# Changing an antibody Fv against a cupredoxin domain-containing protein

The target is a cupredoxin domain-containing protein from Betaproteobacteria: MIMQRIHAFLVPLLLTASLAVANGPAATAGPAVEVLIEEYKFKPADLKIKAGTTVKWVNKERRTSHSVLFTGPGGFESARFFPDESYSRKFDKPGIYPYTCGPHPEMLGKIEVVD

The starting Fv, numbered sequentially along each chain: VH: QVQLVQSGAEVKKPGSSVKVSCKASGGTLSNGYIGWVRQAPGQGLEWVGSVITALGITNYARKFQGRVTITADKSSNIAYMELTSLRFEDTAVYYCARKGLEPRESSDDDQGYEKDVWGQGTTVTVSS VL: QSALTQPPSASGSPGQSVTISCTGTYNNGEQFDFESWYQQHAGKVPKLMIFEGMLADSGVPDRFSGSKSGNTASLTVSGLQAEDEADYYCSSRLPGKRVYVFGGGTKLTVL

Folding the sequences together gives this model.
């Protein structure tokens, strides 16, 4: 009595990362600058950039997710990003932009944008 | 290790104000978050507001907006909560609390968070 | 009235598992994080048990666990013990803000 092996092919669930198509070709004028997150700190905490610069926050923790939360005019909170993930934002408008991590309000940061 | 010691119990008349203090010891308030939570007799926890001490940023629950002022004096290491126009329903125990950050003091230093730290509570009684 | 709704009570016998729910009612397309669960014994200050889905501090027994799905978070206490009799509160930031809210609390009775 020969039992046929049934090969169940598990179709891998492709988590389609929605590649957010950028809204048209925005000219990126400034260089990208990194802010590292480790030991529950933004490094550097105070960052001065030219208008048009993209800032990239890179999570270097072992386990903890973070976000960036701006509460001034036009304020927002990024999605959570986990270890080795990152979040990027372009700053076009001069000004002072203090922020924290959402879940960790003791984690302080500031972006100063100049012309 | 940070400890939070609050001022003593207060009995107040309706329409008056109360200012509760919260002194940190074994650490500093300079780069901290201090939250204020109250609990009326037989009731649940209610968030009042907070201060991010380094930035001086305060946030208040909508219900207390206009009646509460939260401050921190970094030089004395004391946070304050002042509640004005007191009503009978403001009778409660008022707690200050500091949210913990994950320490790097052990071999498992990235695995957990520091304990939250709570003051012992300050009973405010509003009666005529 | 809290934006986070908990059952007012829960009960179980020693050794059983009990689950306490916390449901967010503020939802303009944003999702509550359900950041924290607190335990409070009668006459004591609150104690953080769960933060960001993980045990707070190494002193919290691993029979406590937190989970969430949609706008509902759950605290589960397995292997229930007499000392688990307490009030339990969920807590979250309001979406995109530094404003916090507690659930109404659940009195857990160990039978």
């Amino acid at each position: 009595m020969i039992m046929q092996r049934i090969h169940a092919f598990l179709v891998p669930l492709l988590l389609t990362a929605s590649l957010a198509v950028a809204n048209g070709p925005a000219a990126t004028a400034g260089p990208a600058v990194e802010v590292l997150i480790e030991e529950y700190k933004f490094k550097p905490a105070d960052l001065k950039i030219k208008a048009g610069t993209t800032v990239k926050w890179v999570n270097k923790e072992r386990r903890t997710s973070h976000s960036v939360l701006f509460t001034g005019p036009g304020g927002f909170e990024s999605a959570r990003f986990f270890p080795d993930e990152s979040y990027s934002r372009k700053f076009d408008k001069p000004g002072i932009y203090p922020y924290t991590c959402g879940p960790h309000p003791e984690m302080l940061g500031k972006i100063e944008v100049v012309d | 290790q940070v400890q939070l010691v609050q001022s003593g119990a207060e009995v107040k008349k309706p329409g008056s104000s109360v200012k509760v203090s919260c002194k940190a010891s074994g650490g500093t308030l300079s780069n901290g978050y201090i939250g204020w939570v109250r609990q009326a007799p037989g009731q649940g926890l209610e968030w009042v507001g907070s201060v991010i001490t380094a930035l001086g940023i305060t946030n208040y629950a909508r219900k207390f907006q206009g009646r509460v002022t939260i401050t921190a004096d970094k030089s004395s290491n004391i946070a304050y909560m002042e509640l004005t126009s007191l009503r009978f329903e403001d009778t409660a125990v008022y707690y200050c609390a500091r949210k913990g950050l994950e320490p790097r003091e052990s071999s498992d230093d990235d695995q957990g968070y520091e304990k939250d730290v709570w003051g012992q509570g300050t009973t405010v009684t509003v009666s005529s | 009235q809290s934006a986070l709704t908990q059952p007012p009570s829960a009960s179980g016998s020693p050794g059983q598992s009990v689950t306490i729910s916390c449901t967010g009612t503020y939802n303009n397309g944003e999702q509550f994080d359900f950041e924290s669960w607190y335990q409070q014994h009668a006459g004591k200050v609150p104690k953080l048990m769960i933060f960001e889905g993980m045990l707070a501090d190494s002193g919290v027994p691993d029979r406590f666990s937190g989970s969430k799905s949609g706008n509902t978070a759950s605290l589960t206490v397995s292997g229930l013990q007499a000392e688990d009799e307490a009030d339990y509160y969920c807590s979250s930031r309001l979406p995109g803000k530094r404003v916090y809210v507690f659930g109404g609390g659940t009195k857990l009775t160990v039978l």

All structures here are predicted, and every shift in binding is a computational model's judgment rather than a measurement.

## Beside target G102 and P103

Problem: Heavy N31 grazes target E106, and heavy K99 hydrogen-bonds to the backbone of target P103. True or false: heavy N31R with heavy K99F costs the Fv some predicted binding?

Solution: True, so the starting Fv remains the parent sequence. The design cannot be placed reliably on the target. Phenylalanine cannot make lysine's hydrogen bond, which may matter, but this design does not separate the two changes.

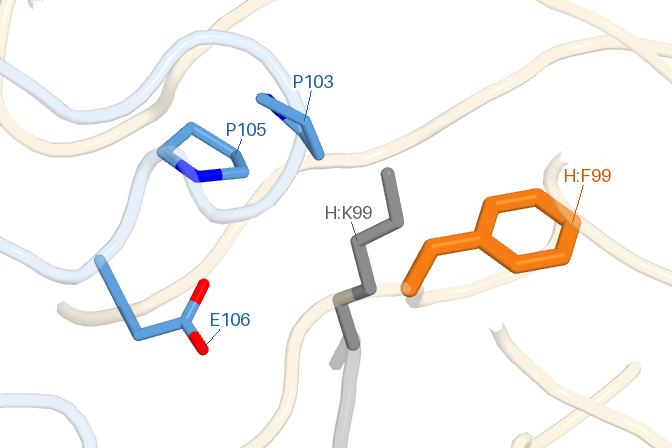
Heavy K99F near target P103, P105 and E106, with the old side chain gray, the new one orange and target residues blue. In every panel, a dashed line is a polar contact in that particular model; the text goes by what most predictions agree on, which may be fewer bonds.

Problem: Light R93 forms a salt bridge with target E77, lies near target R80, and rests on target G102 while hydrogen-bonding to its backbone. What happens to binding with light R93W?

Solution: Predicted binding gets far weaker, and the change is dropped. No dependable pose emerges. Tryptophan probably fails because it lacks the positive charge that pairs with target E77.

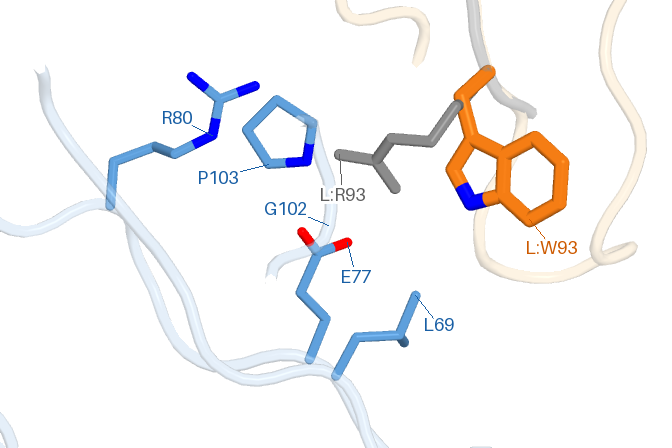
Light R93W, laid onto the parent's pose, with target L69, E77, R80, G102 and P103.

## Near target L108 and Y40

Problem: Heavy A54 makes glancing contact with target L108. Does heavy A54S gain or lose affinity compared with the parent sequence?

Solution: It loses predicted affinity and is set aside. Its contacts are uncertain, though a polar hydroxyl may be a poor neighbor for the target's leucine.

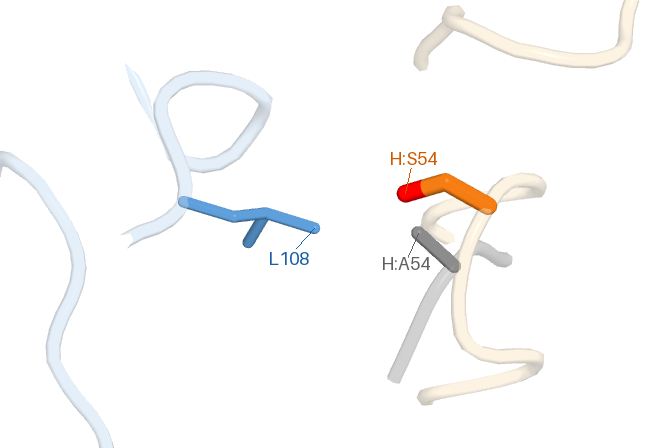
Heavy A54S beside target L108.

Problem: Heavy L101 lies against target Y40 and E106. Is heavy L101V likely to hurt the interaction?

Solution: No, it is predicted to help, and heavy L101V enters the parent sequence. Valine keeps the contact with target Y40 but no longer presses against target E106, and the pose shifts. The shorter hydrophobic side chain may let the Fv settle more comfortably.

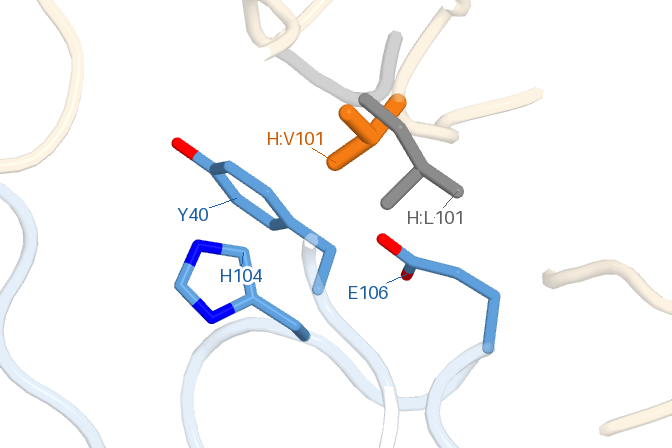
Heavy L101V with target Y40, H104 and E106.

## Loops at the rim

Problem: Light F34 has no lasting target contact, while light G96 hydrogen-bonds through its backbone to target E77. Does light F34I with light G96D bind better or worse than the parent sequence?

Solution: Worse, by prediction, so neither change is kept. Neither new residue holds a target contact. Light E52 gains a hydrogen bond to target S65, but light R98 stops resting on target T100. Aspartate may be unwelcome near the acidic target E77, although either change could be responsible.

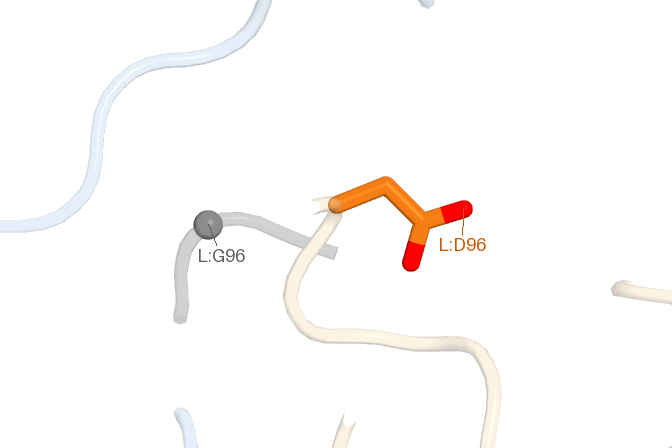
Light G96D, with the old binder laid onto the new pose and no target residue close enough to draw.

Problem: Light G53 makes no consistent contact with the target. True or false: light G53D gives up some binding?

Solution: True, modelled binding falls, and glycine stays. Aspartate finds no partner, the pose shifts, and neighboring light E52 loses contact with target P103. The loop may need glycine's small size or backbone freedom.

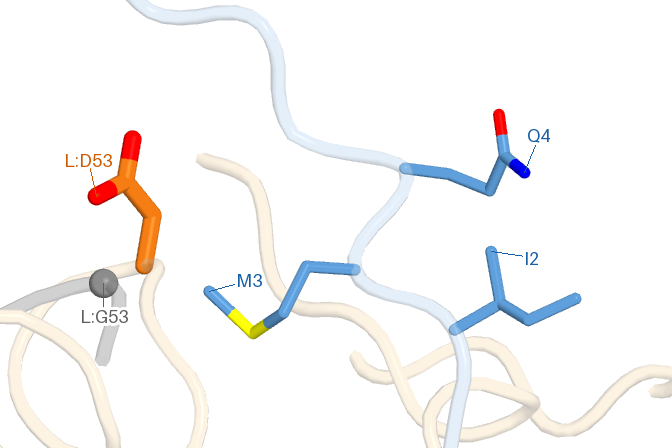
Light G53D with target I2, M3 and Q4.

Problem: Heavy P103 has no stable target contact, and light P95 just brushes target E77. What happens to binding with heavy P103K and light P95I together?

Solution: It is predicted to improve, and both join the parent sequence. Heavy K103 forms a salt bridge with target E39, while light I95 still only brushes target E77. Heavy Q111 now meets target R63 and light R98 rests on target T71, but light E35 and E52 lose contact with target P103. The new charge pair is a plausible contributor, though replacing two prolines may also reshape the loops, and neither change can take sole credit.

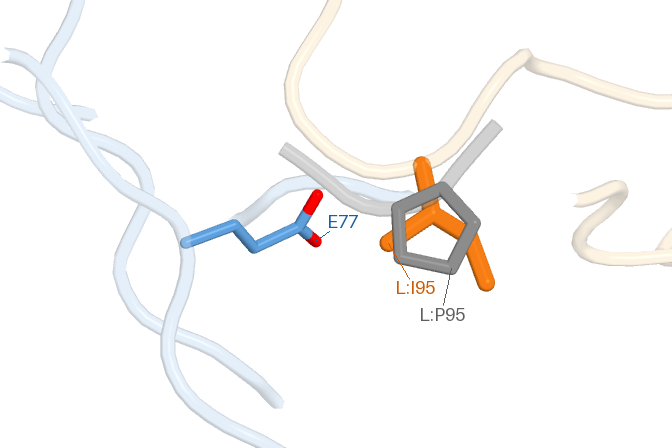
Light P95I beside target E77.

## Around target P105

Problem: Heavy Y33 sits against target P105, and light Y100 skims target G102 and P105. Does heavy Y33W with light Y100F gain or lose affinity?

Solution: It loses computed affinity, and the parent sequence stands. Heavy W33 still meets target P105, but light F100 holds no contact. Heavy I52 comes away from target P105, and heavy L55 from target L108. The larger ring may crowd these neighbors, though the missing light-chain hydroxyl could also matter.

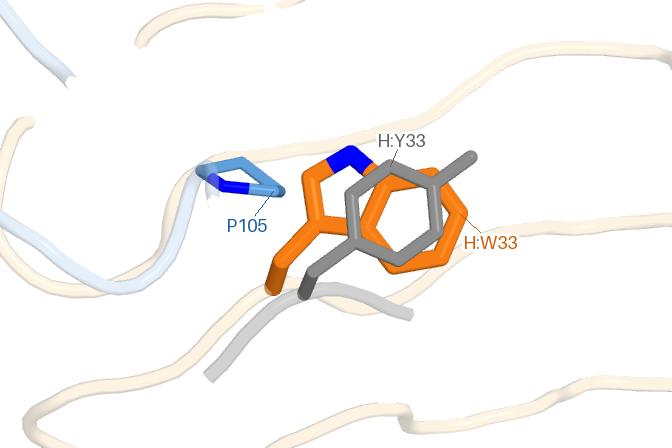
Heavy Y33W beside target P105.

Problem: Heavy Y33F removes the hydroxyl from that same tyrosine on target P105. Does this design bind better or worse than the parent sequence?

Solution: Better, the model predicts, and the change is carried forward. The ring stays on target P105. Backbone hydrogen bonds appear from heavy V101 to target E106 and from heavy G112 to target Y40. Light E52 regains target P103, while light R98 loses target L69 and T71. A compact, nonpolar ring seems to suit the proline surface.

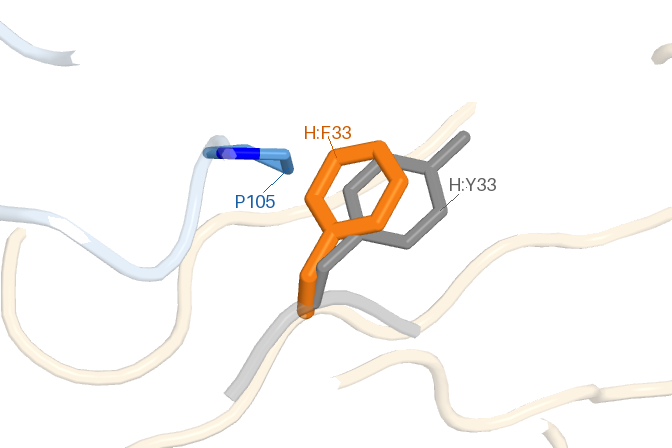
Heavy Y33F beside target P105.

## CDR-H3 and CDR-L2

Problem: Heavy Y113 has no persistent target contact in the parent sequence. Is heavy Y113F likely to hurt the interaction?

Solution: No, predicted binding stays about the same, and tyrosine is retained. Phenylalanine also holds no contact, so the hydroxyl appears dispensable. Heavy G112 loses its bond to target Y40 at no evident cost.

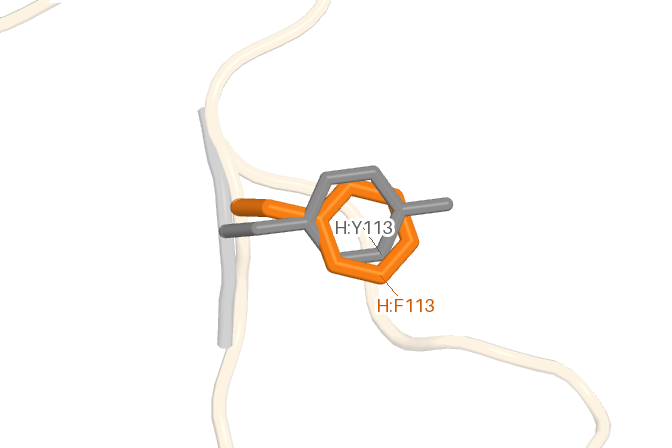
Heavy Y113F, with no target residue close enough to draw.

Problem: Light E52 forms a salt bridge with target R80 and leans on target P103. Does light E52F leave binding better or worse?

Solution: Far worse in the prediction, so glutamate stays. Phenylalanine lies against target R80 and P103, but the salt bridge is gone, as are the backbone bonds from heavy V101 and G112. Nonpolar contact apparently cannot replace charge pairing here.

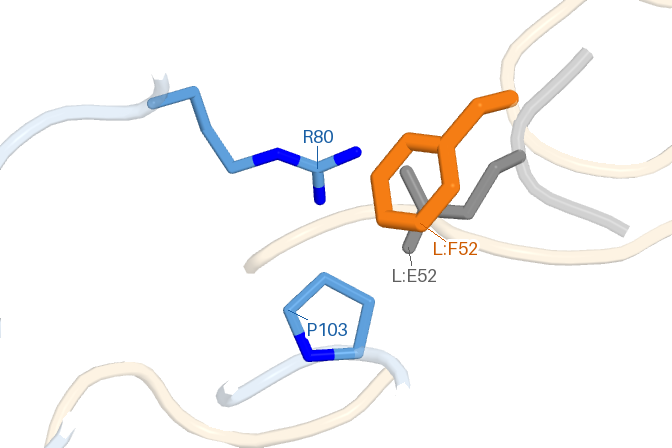
Light E52F with target R80 and P103.

Problem: Heavy D110 forms a salt bridge with target R62. True or false: heavy D110N costs some binding?

Solution: False; predicted binding is roughly retained, and the parent sequence is unchanged. Asparagine only grazes target E39 and Y40. Heavy D109 also pairs with target R62 in the parent, which may make this bridge expendable.

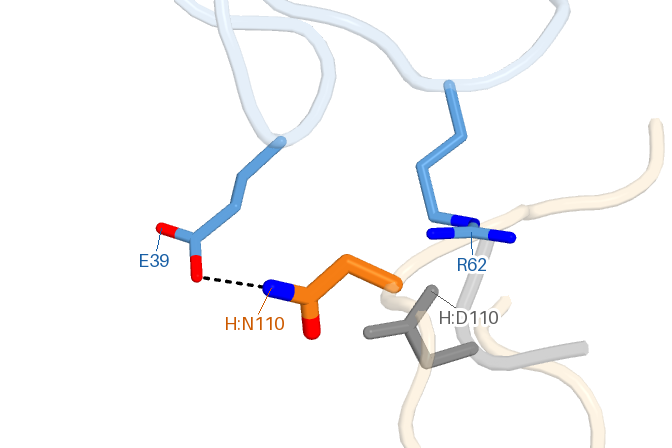
Heavy D110N with target E39 and R62.

## CDR-H1, CDR-H2 and CDR-L3

Problem: Heavy N31 still makes faint contact with target E106. What happens to binding with heavy N31R alone?

Solution: Very little, by prediction, and the change is not adopted. Arginine likewise only skims target E106, and heavy G112 loses its bond to target Y40. This points to heavy K99F as the likelier cause of the first design's loss, although the parent sequence now differs.

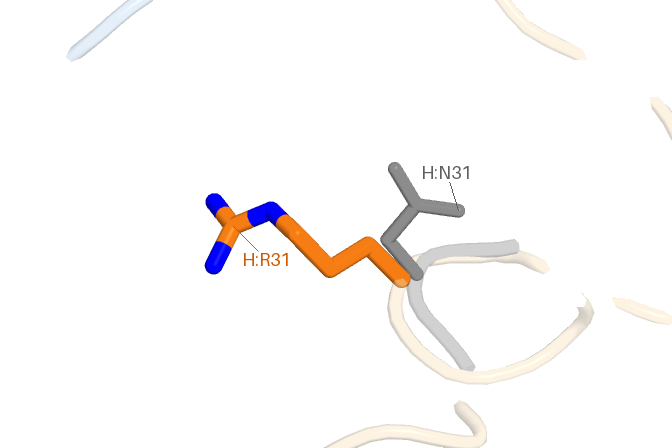
Heavy N31R, with no target residue near enough to show.

Problem: Heavy I57 has no regular partner on the target. Does heavy I57L gain or lose affinity?

Solution: Neither; computed affinity is about equal, and isoleucine stays. Leucine brushes target T71, while heavy V101 loses its bond to target E106. This peripheral position seems to accept either hydrophobic shape.

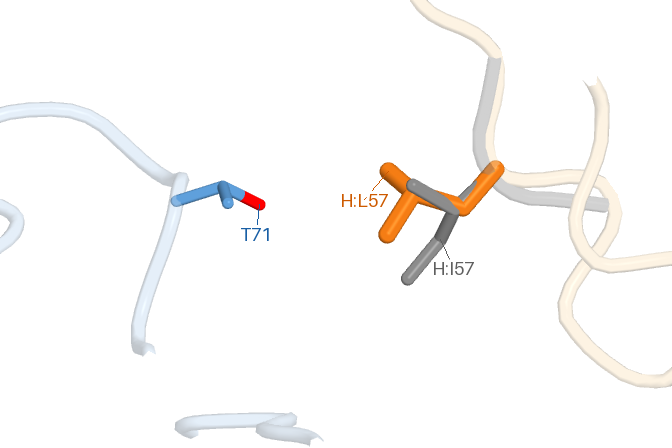
Heavy I57L near target T71, with the old binder laid onto the new pose.

Problem: Light R93 still pairs with target E77 and both touches and hydrogen-bonds to target G102. Is light R93Q likely to hurt the interaction?

Solution: Yes, it is predicted to hurt badly, and arginine is kept. The design has no trustworthy pose. Glutamine can donate hydrogen bonds and lacks tryptophan's bulk, so the failure of both suggests that arginine's charge and reach are what count.

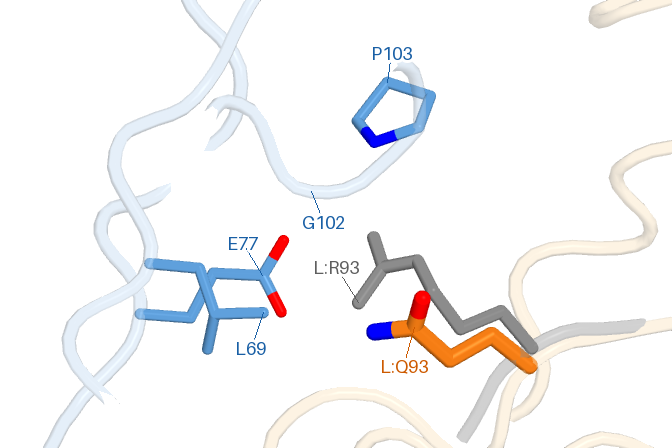
Light R93Q, laid onto the parent's pose, with target L69, E77, G102 and P103.

## The whole interface

The best design carries heavy Y33F, heavy L101V, heavy P103K and light P95I. Its interface is modelled with confidence, and it is predicted to bind far better than the start.

Its sequence: VH: QVQLVQSGAEVKKPGSSVKVSCKASGGTLSNGFIGWVRQAPGQGLEWVGSVITALGITNYARKFQGRVTITADKSSNIAYMELTSLRFEDTAVYYCARKGVEKRESSDDDQGYEKDVWGQGTTVTVSS VL: QSALTQPPSASGSPGQSVTISCTGTYNNGEQFDFESWYQQHAGKVPKLMIFEGMLADSGVPDRFSGSKSGNTASLTVSGLQAEDEADYYCSSRLIGKRVYVFGGGTKLTVL

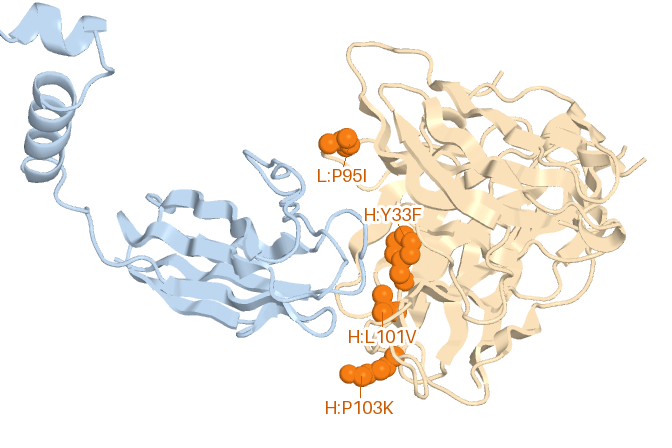
The final complex, with the target pale blue, the binder pale orange and side chains that differ from the start as orange spheres.

The predictions favor two charged anchors: arginine at light 93, facing target E77 and G102, and an acid at light 52, which joins light D33 in pairing with target R80. Heavy D109 and D110 meet target R62, though heavy 110 tolerates a neutral amide. Heavy K103 and light I95 are favored as a pair, although the lysine's bridge to target E39 is not among the final contacts.

For nonpolar contacts, the predictions favor modest size: phenylalanine at heavy 33 on target P105 and valine at heavy 101 on target Y40, supported by heavy I52 on target P105 and heavy L55 on target L108.

Above all, they argue against uncharged replacements at light 52 or 93. They also disfavor serine at heavy 54 and aspartate at light 53. Less certainly, since those changes come paired with others, they favor keeping heavy K99 and light G96 and avoiding tryptophan at heavy 33.